# Interface edits in a nanobody designed against archaeal ribosomal protein eS17

Target sequence, from the archaeal small ribosomal subunit protein eS17: MGKVRPRLVKRAAEQMVEKHPAKFSEEFGNNKKSVSALLEVPSKRVRNMIAGYTTRLVKQDKRKQQ

Starting nanobody (VHH) sequence: QVQLQESGGGLVQAGGSLKLSCTASGLTVIINPMGWFRQIARKKREFVASINVLLDSINYLDSVKGRFIISRDDAKNTLYLQMNSLKPEDTAVYYCAARRALDDSTREEDFKYWGQGTQVTVSS

In silico complex, binder last:
Amino acid sequence: MGKVRPRLVKRAAEQMVEKHPAKFSEEFGNNKKSVSALLEVPSKRVRNMIAGYTTRLVKQDKRKQQ
Amino acid sequence: QVQLQESGGGLVQAGGSLKLSCTASGLTVIINPMGWFRQIARKKREFVASINVLLDSINYLDSVKGRFIISRDDAKNTLYLQMNSLKPEDTAVYYCAARRALDDSTREEDFKYWGQGTQVTVSS
């Protein structure tokens, strides 16, 4: 995997939050750990990109509930 | 705890069809790479088919292309293998397998989680 597509990052994050909502929060540090527990990715950069997206998704979900 | 449980094996005549199922727990079929391997008597397990949803990738053993179709049901967390136009040489124990690493490997040693297998017997 020489190149990580934004669509891959988005798809992974969406599925992780949808399937495991209790494992994700507004805290990036927590979400890094949860991503690593669910999937071994090629690099820390890829893990961080997915975790960042999960953080954004959780924050968006909470705003919608307000 | 990861658990994979196969079903759907049996005895079928050559030219017939079978559909195998693999129900997963502890893994998610749409997140984790998954596949099917088979063990023909006294031989090493060989790769049959794999699906990696995150990479939009499906791979098949050349000898089963066009006859076997891998698929999944995300709601049931279940992987399928539709086997058509079966031949006696397809007789084997079929195993569901899974891994956490996100790449397109089809190597047996890269799959960490395995079911107990289901027997498929194709008679002539």
């Amino acid at each position: 995997m020489g190149k990580v597509r934004p669509r891959l990052v988005k798809r992974a994050a969406e599925q992780m939050v949808e399937k495991h909502p209790a494992k994700f929060s507004e805290e990036f540090g927590n979400n890094k750990k949860s991503v690593s527990a669910l999937l071994e990715v090629p690099s820390k950069r890829v893990r961080n990109m997915i975790a960042g997206y999960t953080t954004r998704l959780v924050k968006q979900d909470k705003r919608k509930q307000q | 705890q990861v658990q994979l449980q196969e079903s759907g094996g049996g005895l079928v005549q050559a030219g017939g069809s079978l559909k195998l199922s693999c129900t997963a727990s502890g893994l998610t079929v749409i997140i984790n790479p998954m596949g099917w391997f088979r063990q023909i008597a006294r031989k090493k397990r060989e790769f049959v088919a794999s699906i990696n949803v995150l990479l939009d990738s499906i791979n098949y053993l050349d000898s089963v292309k066009g006859r076997f179709i891998i698929s999944r049901d995300d709601a049931k967390n279940t992987l399928y293998l539709q086997m058509n136009s079966l031949k006696p040489e397809d007789t084997a124990v079929y195993y569901c397998a899974a891994r956490r690493a996100l790449d397109d490997s089809t190597r047996e040693e890269d799959f960490k989680y395995w079911g107990q297998g289901t027997q498929v017997t194709v008679s002539s």

The site on the target comprised a helical face bearing Leu8, Arg11, Ala12, Gln15, Met16 and Lys19, the adjoining His20, and a stretch from Ala37 to Pro42 that passed from helix into loop. The binder approached it with its three complementarity-determining loops. CDR1 lay over the region around Gln15 and Leu38, CDR2 faced Leu8 and Arg11, and CDR3 ran alongside Glu40.

Residues are numbered sequentially along each chain rather than by an antibody scheme. All structures and outcomes were computed, not measured, and real binding may differ. Each variant was made from the running best and compared with it.

## The CDR2 and CDR3 margins

The edit p.Asp103Ser, in CDR3, was predicted to be advantageous and was carried forward. Neither the aspartate nor the serine made a lasting contact with the target, so the contacts did not explain the gain. Removing a negative charge from the loop that passed target Glu40 may have helped indirectly.

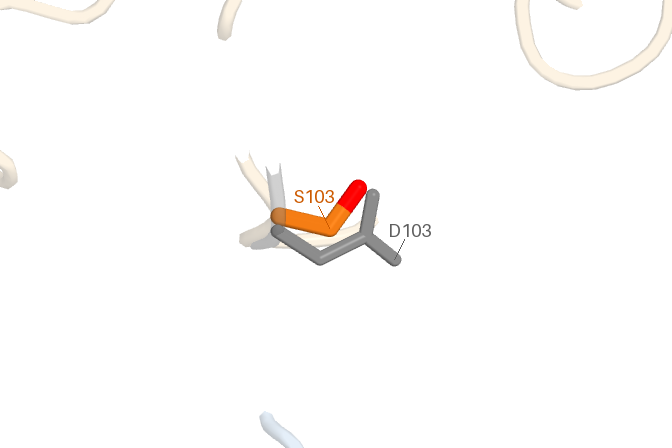
Close-up of p.Asp103Ser, with the old side chain in gray and the new one in orange; target residues, blue in close-ups, were too distant to be drawn here. Dashes in these pictures mark polar contacts in a single prediction; some don't hold up in repeat predictions, and the text doesn't count them.

With p.Ile58Thr + p.Arg99Ile, the nanobody was expected to be a weaker binder, and the pair was dropped. Neither position, in CDR2 and CDR3 respectively, engaged the target before or after. However, binder Leu102 lost its packing against target Leu8, while binder Arg100 gained a hydrogen bond to the backbone of target Ser36. One or both edits may therefore have shifted CDR3.

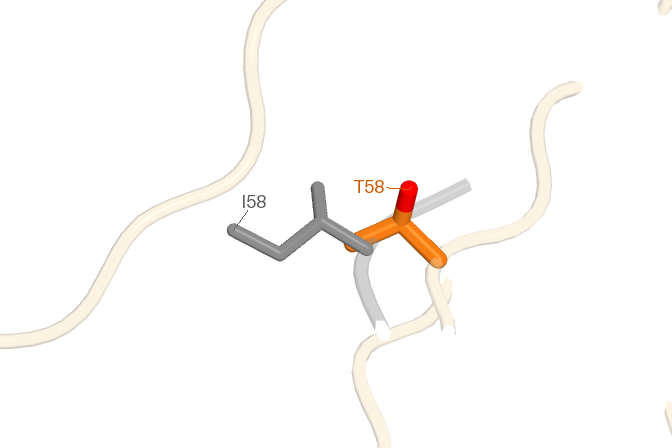
Close-up of p.Ile58Thr, with no target residue near enough to be drawn.

The CDR2 variant p.Asp56Gly was less likely to bind, by the model, and was not kept. Asp56 had formed salt bridges with target Arg7 and Arg11 in the starting design but only grazed them in the running best, and glycine retained just a faint contact with Arg11. Packing was also lost between binder Ile30 and target Lys19, and between binder Leu55 and target Leu8. The flexibility of glycine may have loosened the fit.

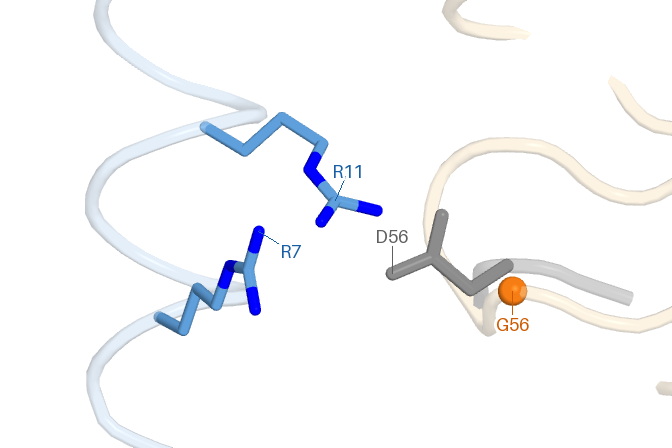
The p.Asp56Gly edit beside target Arg7 and Arg11.

## The nonpolar surface around target Leu8, Met16 and Leu39

The combination p.Ile31Leu + p.Arg100Ala was predicted to be severely damaging and was discarded. In CDR1, Ile31 had nestled against target Gln15, Met16 and Leu39. In CDR3, Arg100 had lain against target Glu40 and formed hydrogen bonds with the backbones of Ala37 and Glu40. The variant could not be placed reliably on the target, and the effect of altered branching at position 31 could not be separated from that of truncating the arginine.

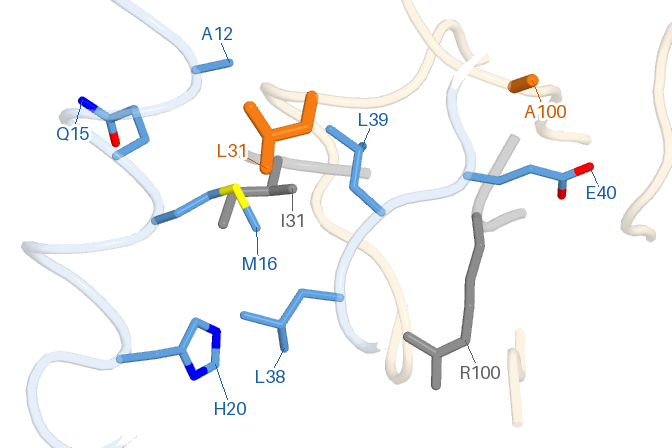
The p.Ile31Leu + p.Arg100Ala edits among target residues including Gln15, Met16, Leu39 and Glu40.

The CDR3 edit p.Leu102Trp was expected to give a much weaker binder, so leucine stayed. Leu102 had packed against target Leu8 and Leu39 while its backbone hydrogen-bonded to that of Glu40. With tryptophan, no dependable binding arrangement emerged. The indole ring was probably too bulky for a space that suited leucine.

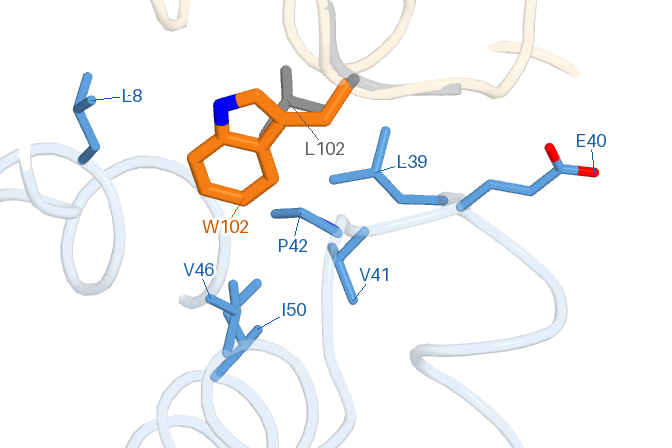
The p.Leu102Trp edit with target Leu8, Leu39, Glu40, Val41, Pro42, Val46 and Ile50.

By the model, p.Leu55Pro made the nanobody far less likely to bind, and it was rejected. Leu55 in CDR2 had rested on target Leu8, whereas the position of the proline variant on the target was uncertain. Proline offers less nonpolar reach and constrains the backbone, and either property could have been responsible.

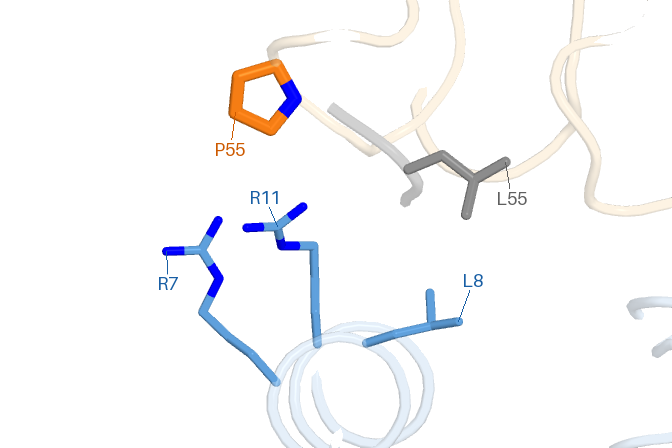
The p.Leu55Pro variant laid onto the earlier design's pose, with target Arg7, Leu8 and Arg11.

## Contacts around target Arg11, His20 and Leu38

The variant p.Thr28Asp + p.Asp56Tyr was expected to be a much stronger binder and became the running best. In CDR1, Thr28 had leaned on target Lys19 and hydrogen-bonded to His20. Asp28 kept a hydrogen bond to His20 and packed against the histidine instead. In CDR2, Tyr56 lay against target Arg11, which the aspartate had only brushed. A backbone hydrogen bond appeared between binder framework residue Asp74 and target Lys19, and another disappeared between binder Val53 and target Arg11.

An aromatic ring offers arginine a broad surface, and a carboxylate suits the neighborhood of a histidine and a lysine. Either could have contributed, but the paired edits did not reveal their shares.

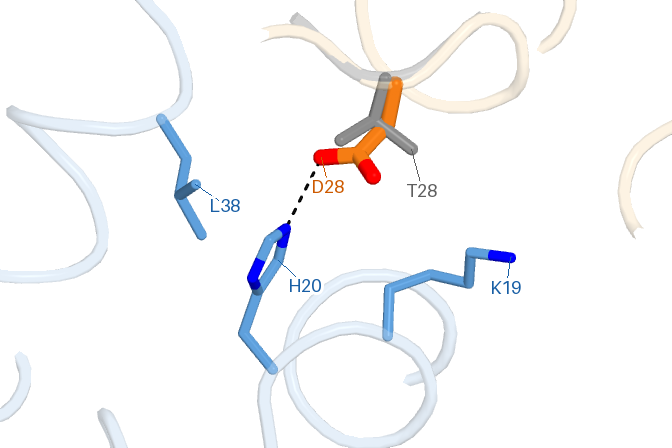
The p.Thr28Asp edit near target Lys19, His20 and Leu38.

For p.Tyr56Phe + p.Arg100Lys, the prediction was a much weaker binder, and neither edit was retained. Phe56 still lay against target Arg11, and Lys100 reproduced the arginine's hydrogen bonds to the Ala37 and Glu40 backbones while also packing against Glu40. The contacts thus left the loss unexplained. The tyrosine hydroxyl, the arginine guanidinium or both may have mattered.

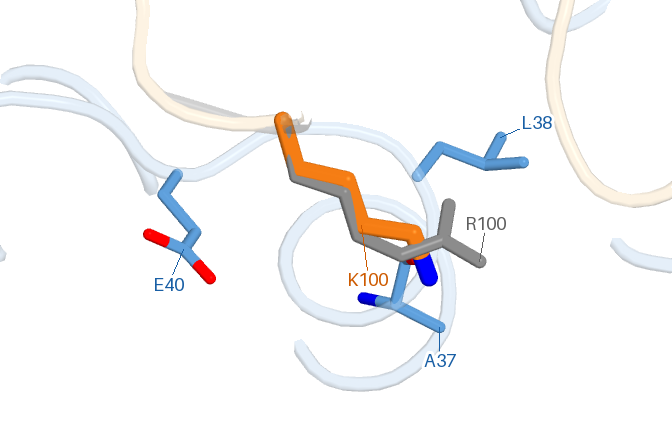
The p.Arg100Lys edit alongside target Ala37, Leu38 and Glu40.

The single edit p.Ile31Thr was predicted to be highly damaging and was set aside. Isoleucine had fitted against target Gln15, Met16 and Leu39, but the threonine variant yielded no trustworthy complex. Threonine preserves branching at the beta carbon yet is smaller and polar, which suggested that this patch needed nonpolar bulk.

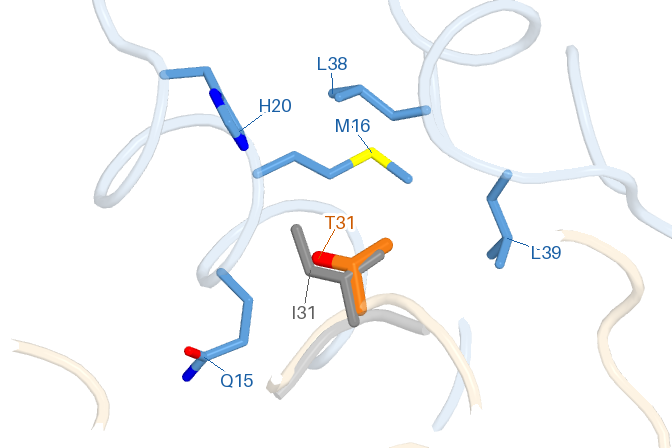
The p.Ile31Thr edit with target Gln15, Met16, His20, Leu38 and Leu39.

At the next CDR1 position, p.Asn32Ile left the nanobody much less likely to bind, by the model, and asparagine was kept. Asn32 had hydrogen-bonded to the backbone of target Leu38, whereas isoleucine merely skimmed Leu38 and Leu39. A hydrocarbon side chain cannot satisfy a polar backbone group, which plausibly contributed to the loss.

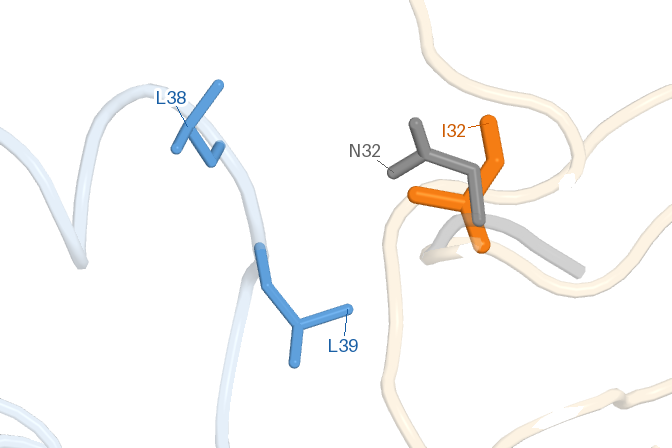
The p.Asn32Ile edit next to target Leu38 and Leu39.

## CDR2 and the flanks of the target helix

The CDR2 edit p.Asn52Val was predicted to be advantageous and joined the running best. Neither residue was in sustained contact with the target. Valine might have supported the loop's shape, although the contacts offered no explanation.

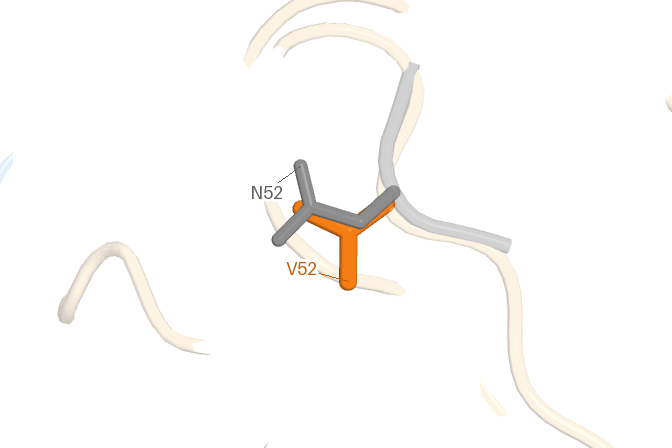
Close-up of p.Asn52Val, with no target residue within drawing distance.

The pair p.Tyr56Arg + p.Ala101Lys was predicted to be tolerated, with no clear gain, so the running best stood. Arg56 still packed against target Arg11, despite bringing a positive charge close to both Arg7 and Arg11. In CDR3, Lys101 settled against target Glu40, which alanine had hardly reached. That contact may have offset the repulsion, or both effects may have been small.

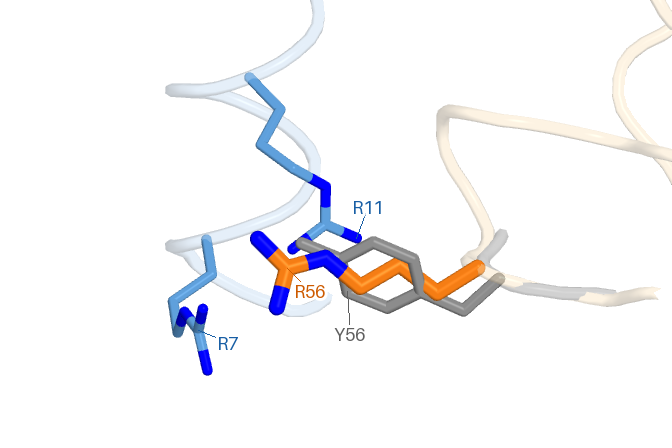
The p.Tyr56Arg edit facing target Arg7 and Arg11.

A much weaker binder was expected from p.Asp28Thr + p.Tyr56Gly, which was not adopted. Thr28 kept the hydrogen bond to target His20 but not the packing, and Gly56 no longer held on to target Arg11. The backbone hydrogen bond between binder Asp74 and target Lys19 also vanished. This supported the joint value of Asp28 and Tyr56, again without separating them.

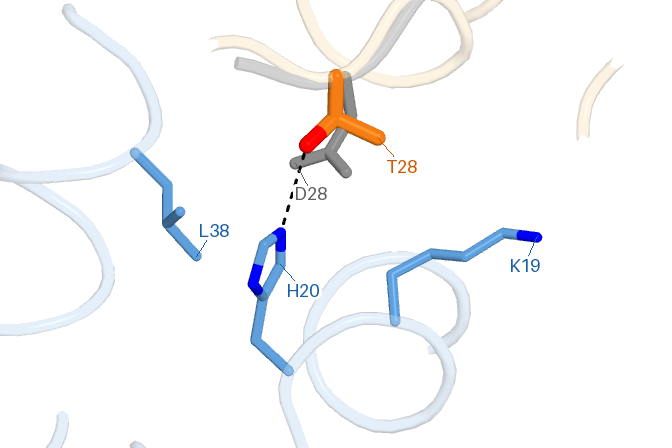
The p.Asp28Thr edit with target Lys19, His20 and Leu38.

The CDR1 variant p.Ile30Asp was about as likely to bind as the running best, by the model, and was not carried forward. Ile30 had packed against target Gln15, while aspartate made only glancing contact with Gln15 and Lys19. Either that packing mattered little, or having a negative charge near the lysine compensated for its loss.

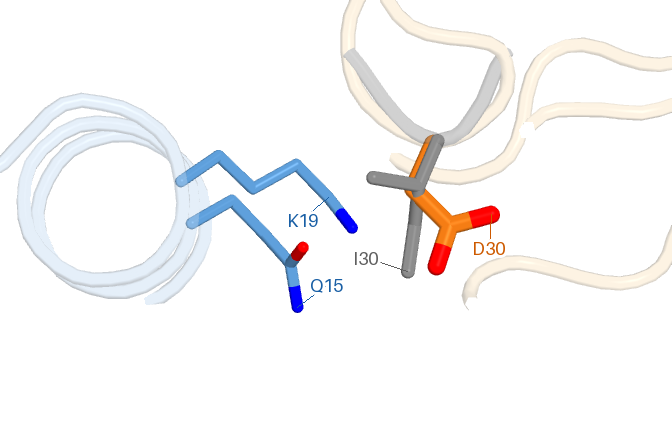
The p.Ile30Asp edit beside target Gln15 and Lys19.

## Target Ala12 and the segment from Ala37 to Glu40

Together, p.Leu54Ile + p.Ala101Gly were predicted to be strongly damaging, and both were dropped. In CDR2, Leu54 had packed against target Arg11 and Ala12 and made a backbone hydrogen bond with Arg11, but isoleucine retained only the Ala12 contact. Binder Val53 and Tyr56 gained hydrogen bonds to Arg11, while binder Arg72 brought a like charge near it.

Gly101, like alanine, scarcely met target Glu40, but its neighbor Arg100 lost the hydrogen bond to the target Ala37 backbone. Altered branching in CDR2, a more flexible CDR3 or both could have unsettled the interface.

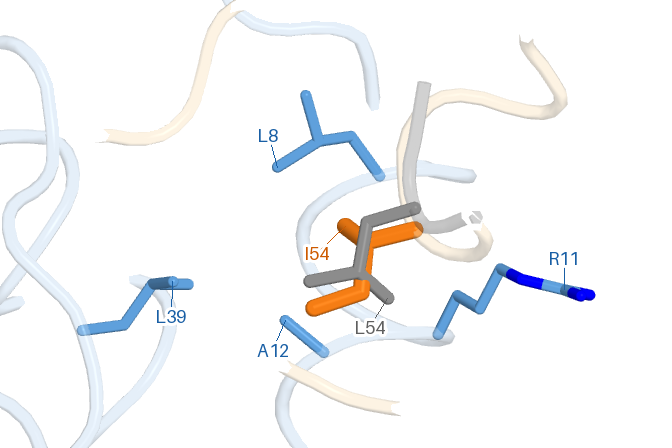
The p.Leu54Ile edit among target Leu8, Arg11, Ala12 and Leu39.

The p.Asn32Trp variant was expected to be a far weaker binder and was rejected. Tryptophan maintained a hydrogen bond to the target Leu38 backbone, so that bond alone was evidently insufficient. Binder Arg100 exchanged its hydrogen bond to the backbone of target Ala37 for one to Ser36, and binder Tyr56 gained one to target Arg11. These shifts suggested that the large ring displaced the surrounding loops.

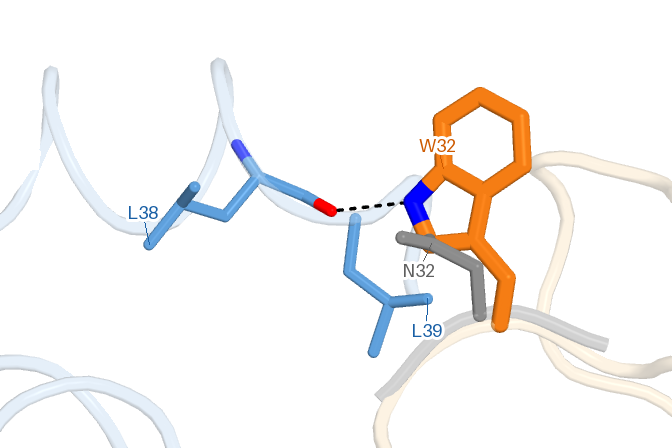
The p.Asn32Trp edit near target Leu38 and Leu39.

With p.Ala101Asn, the nanobody was less likely to bind, by the model, and alanine remained. Both residues made only marginal contact with target Glu40, leaving the cause unclear. Asparagine may have changed the backbone preferences of CDR3 between Arg100 and Leu102.

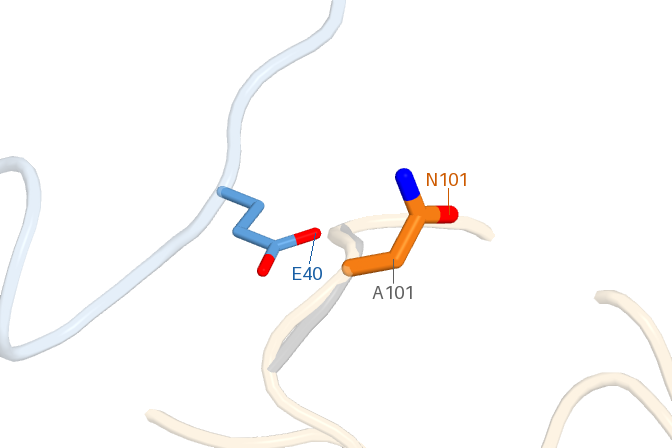
The p.Ala101Asn edit beside target Glu40.

## The whole interface

The best design overall carried p.Thr28Asp + p.Asn52Val + p.Asp56Tyr + p.Asp103Ser. It was expected to be a much stronger binder than the starting nanobody, and its interface was predicted with confidence.

Final nanobody sequence: QVQLQESGGGLVQAGGSLKLSCTASGLDVIINPMGWFRQIARKKREFVASIVVLLYSINYLDSVKGRFIISRDDAKNTLYLQMNSLKPEDTAVYYCAARRALSDSTREEDFKYWGQGTQVTVSS

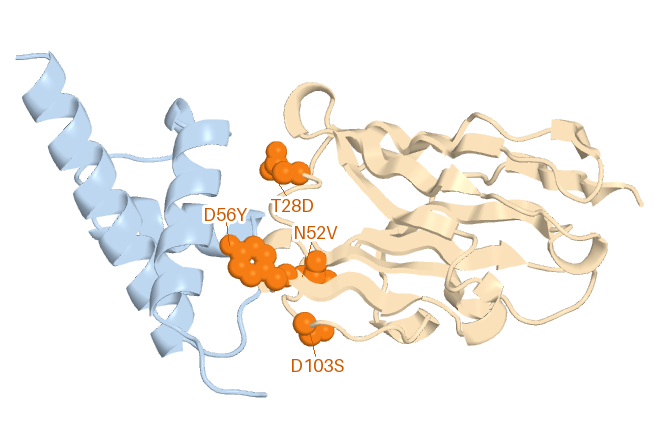
The whole final complex, with the target in pale blue, the binder in pale orange and the side chains that differ from the start as orange spheres.

The predictions favored medium-sized aliphatic side chains over the target's nonpolar surface: binder Ile31 on Gln15, Met16 and Leu39, Leu55 on Leu8, and Leu102 on Leu8 and Leu39. Threonine at 31, proline at 55 and tryptophan at 102 were each strongly disfavored. Binder Leu54, on target Arg11 and Ala12, probably belonged to this group, although it was changed only in a pair.

Along the target backbone from Ala37 to Glu40, the predictions favored hydrogen bonds from binder Asn32, Arg100 and the Leu102 backbone. Position 32 appeared to need a side chain that was both compact and polar. Both variants that replaced Arg100 fared far worse, though each carried another edit.

On the flanks, the favored combination was binder Asp28 at target His20 with Tyr56 against Arg11, accompanied by a salt bridge from framework Asp74 to target Lys19. Position 30 accepted aspartate, and Val52 and Ser103 helped without lasting target contact. The predictions argued against glycine at 56 and asparagine at 101, and above all against changing the size or character of the side chains already fitted to the center of the site.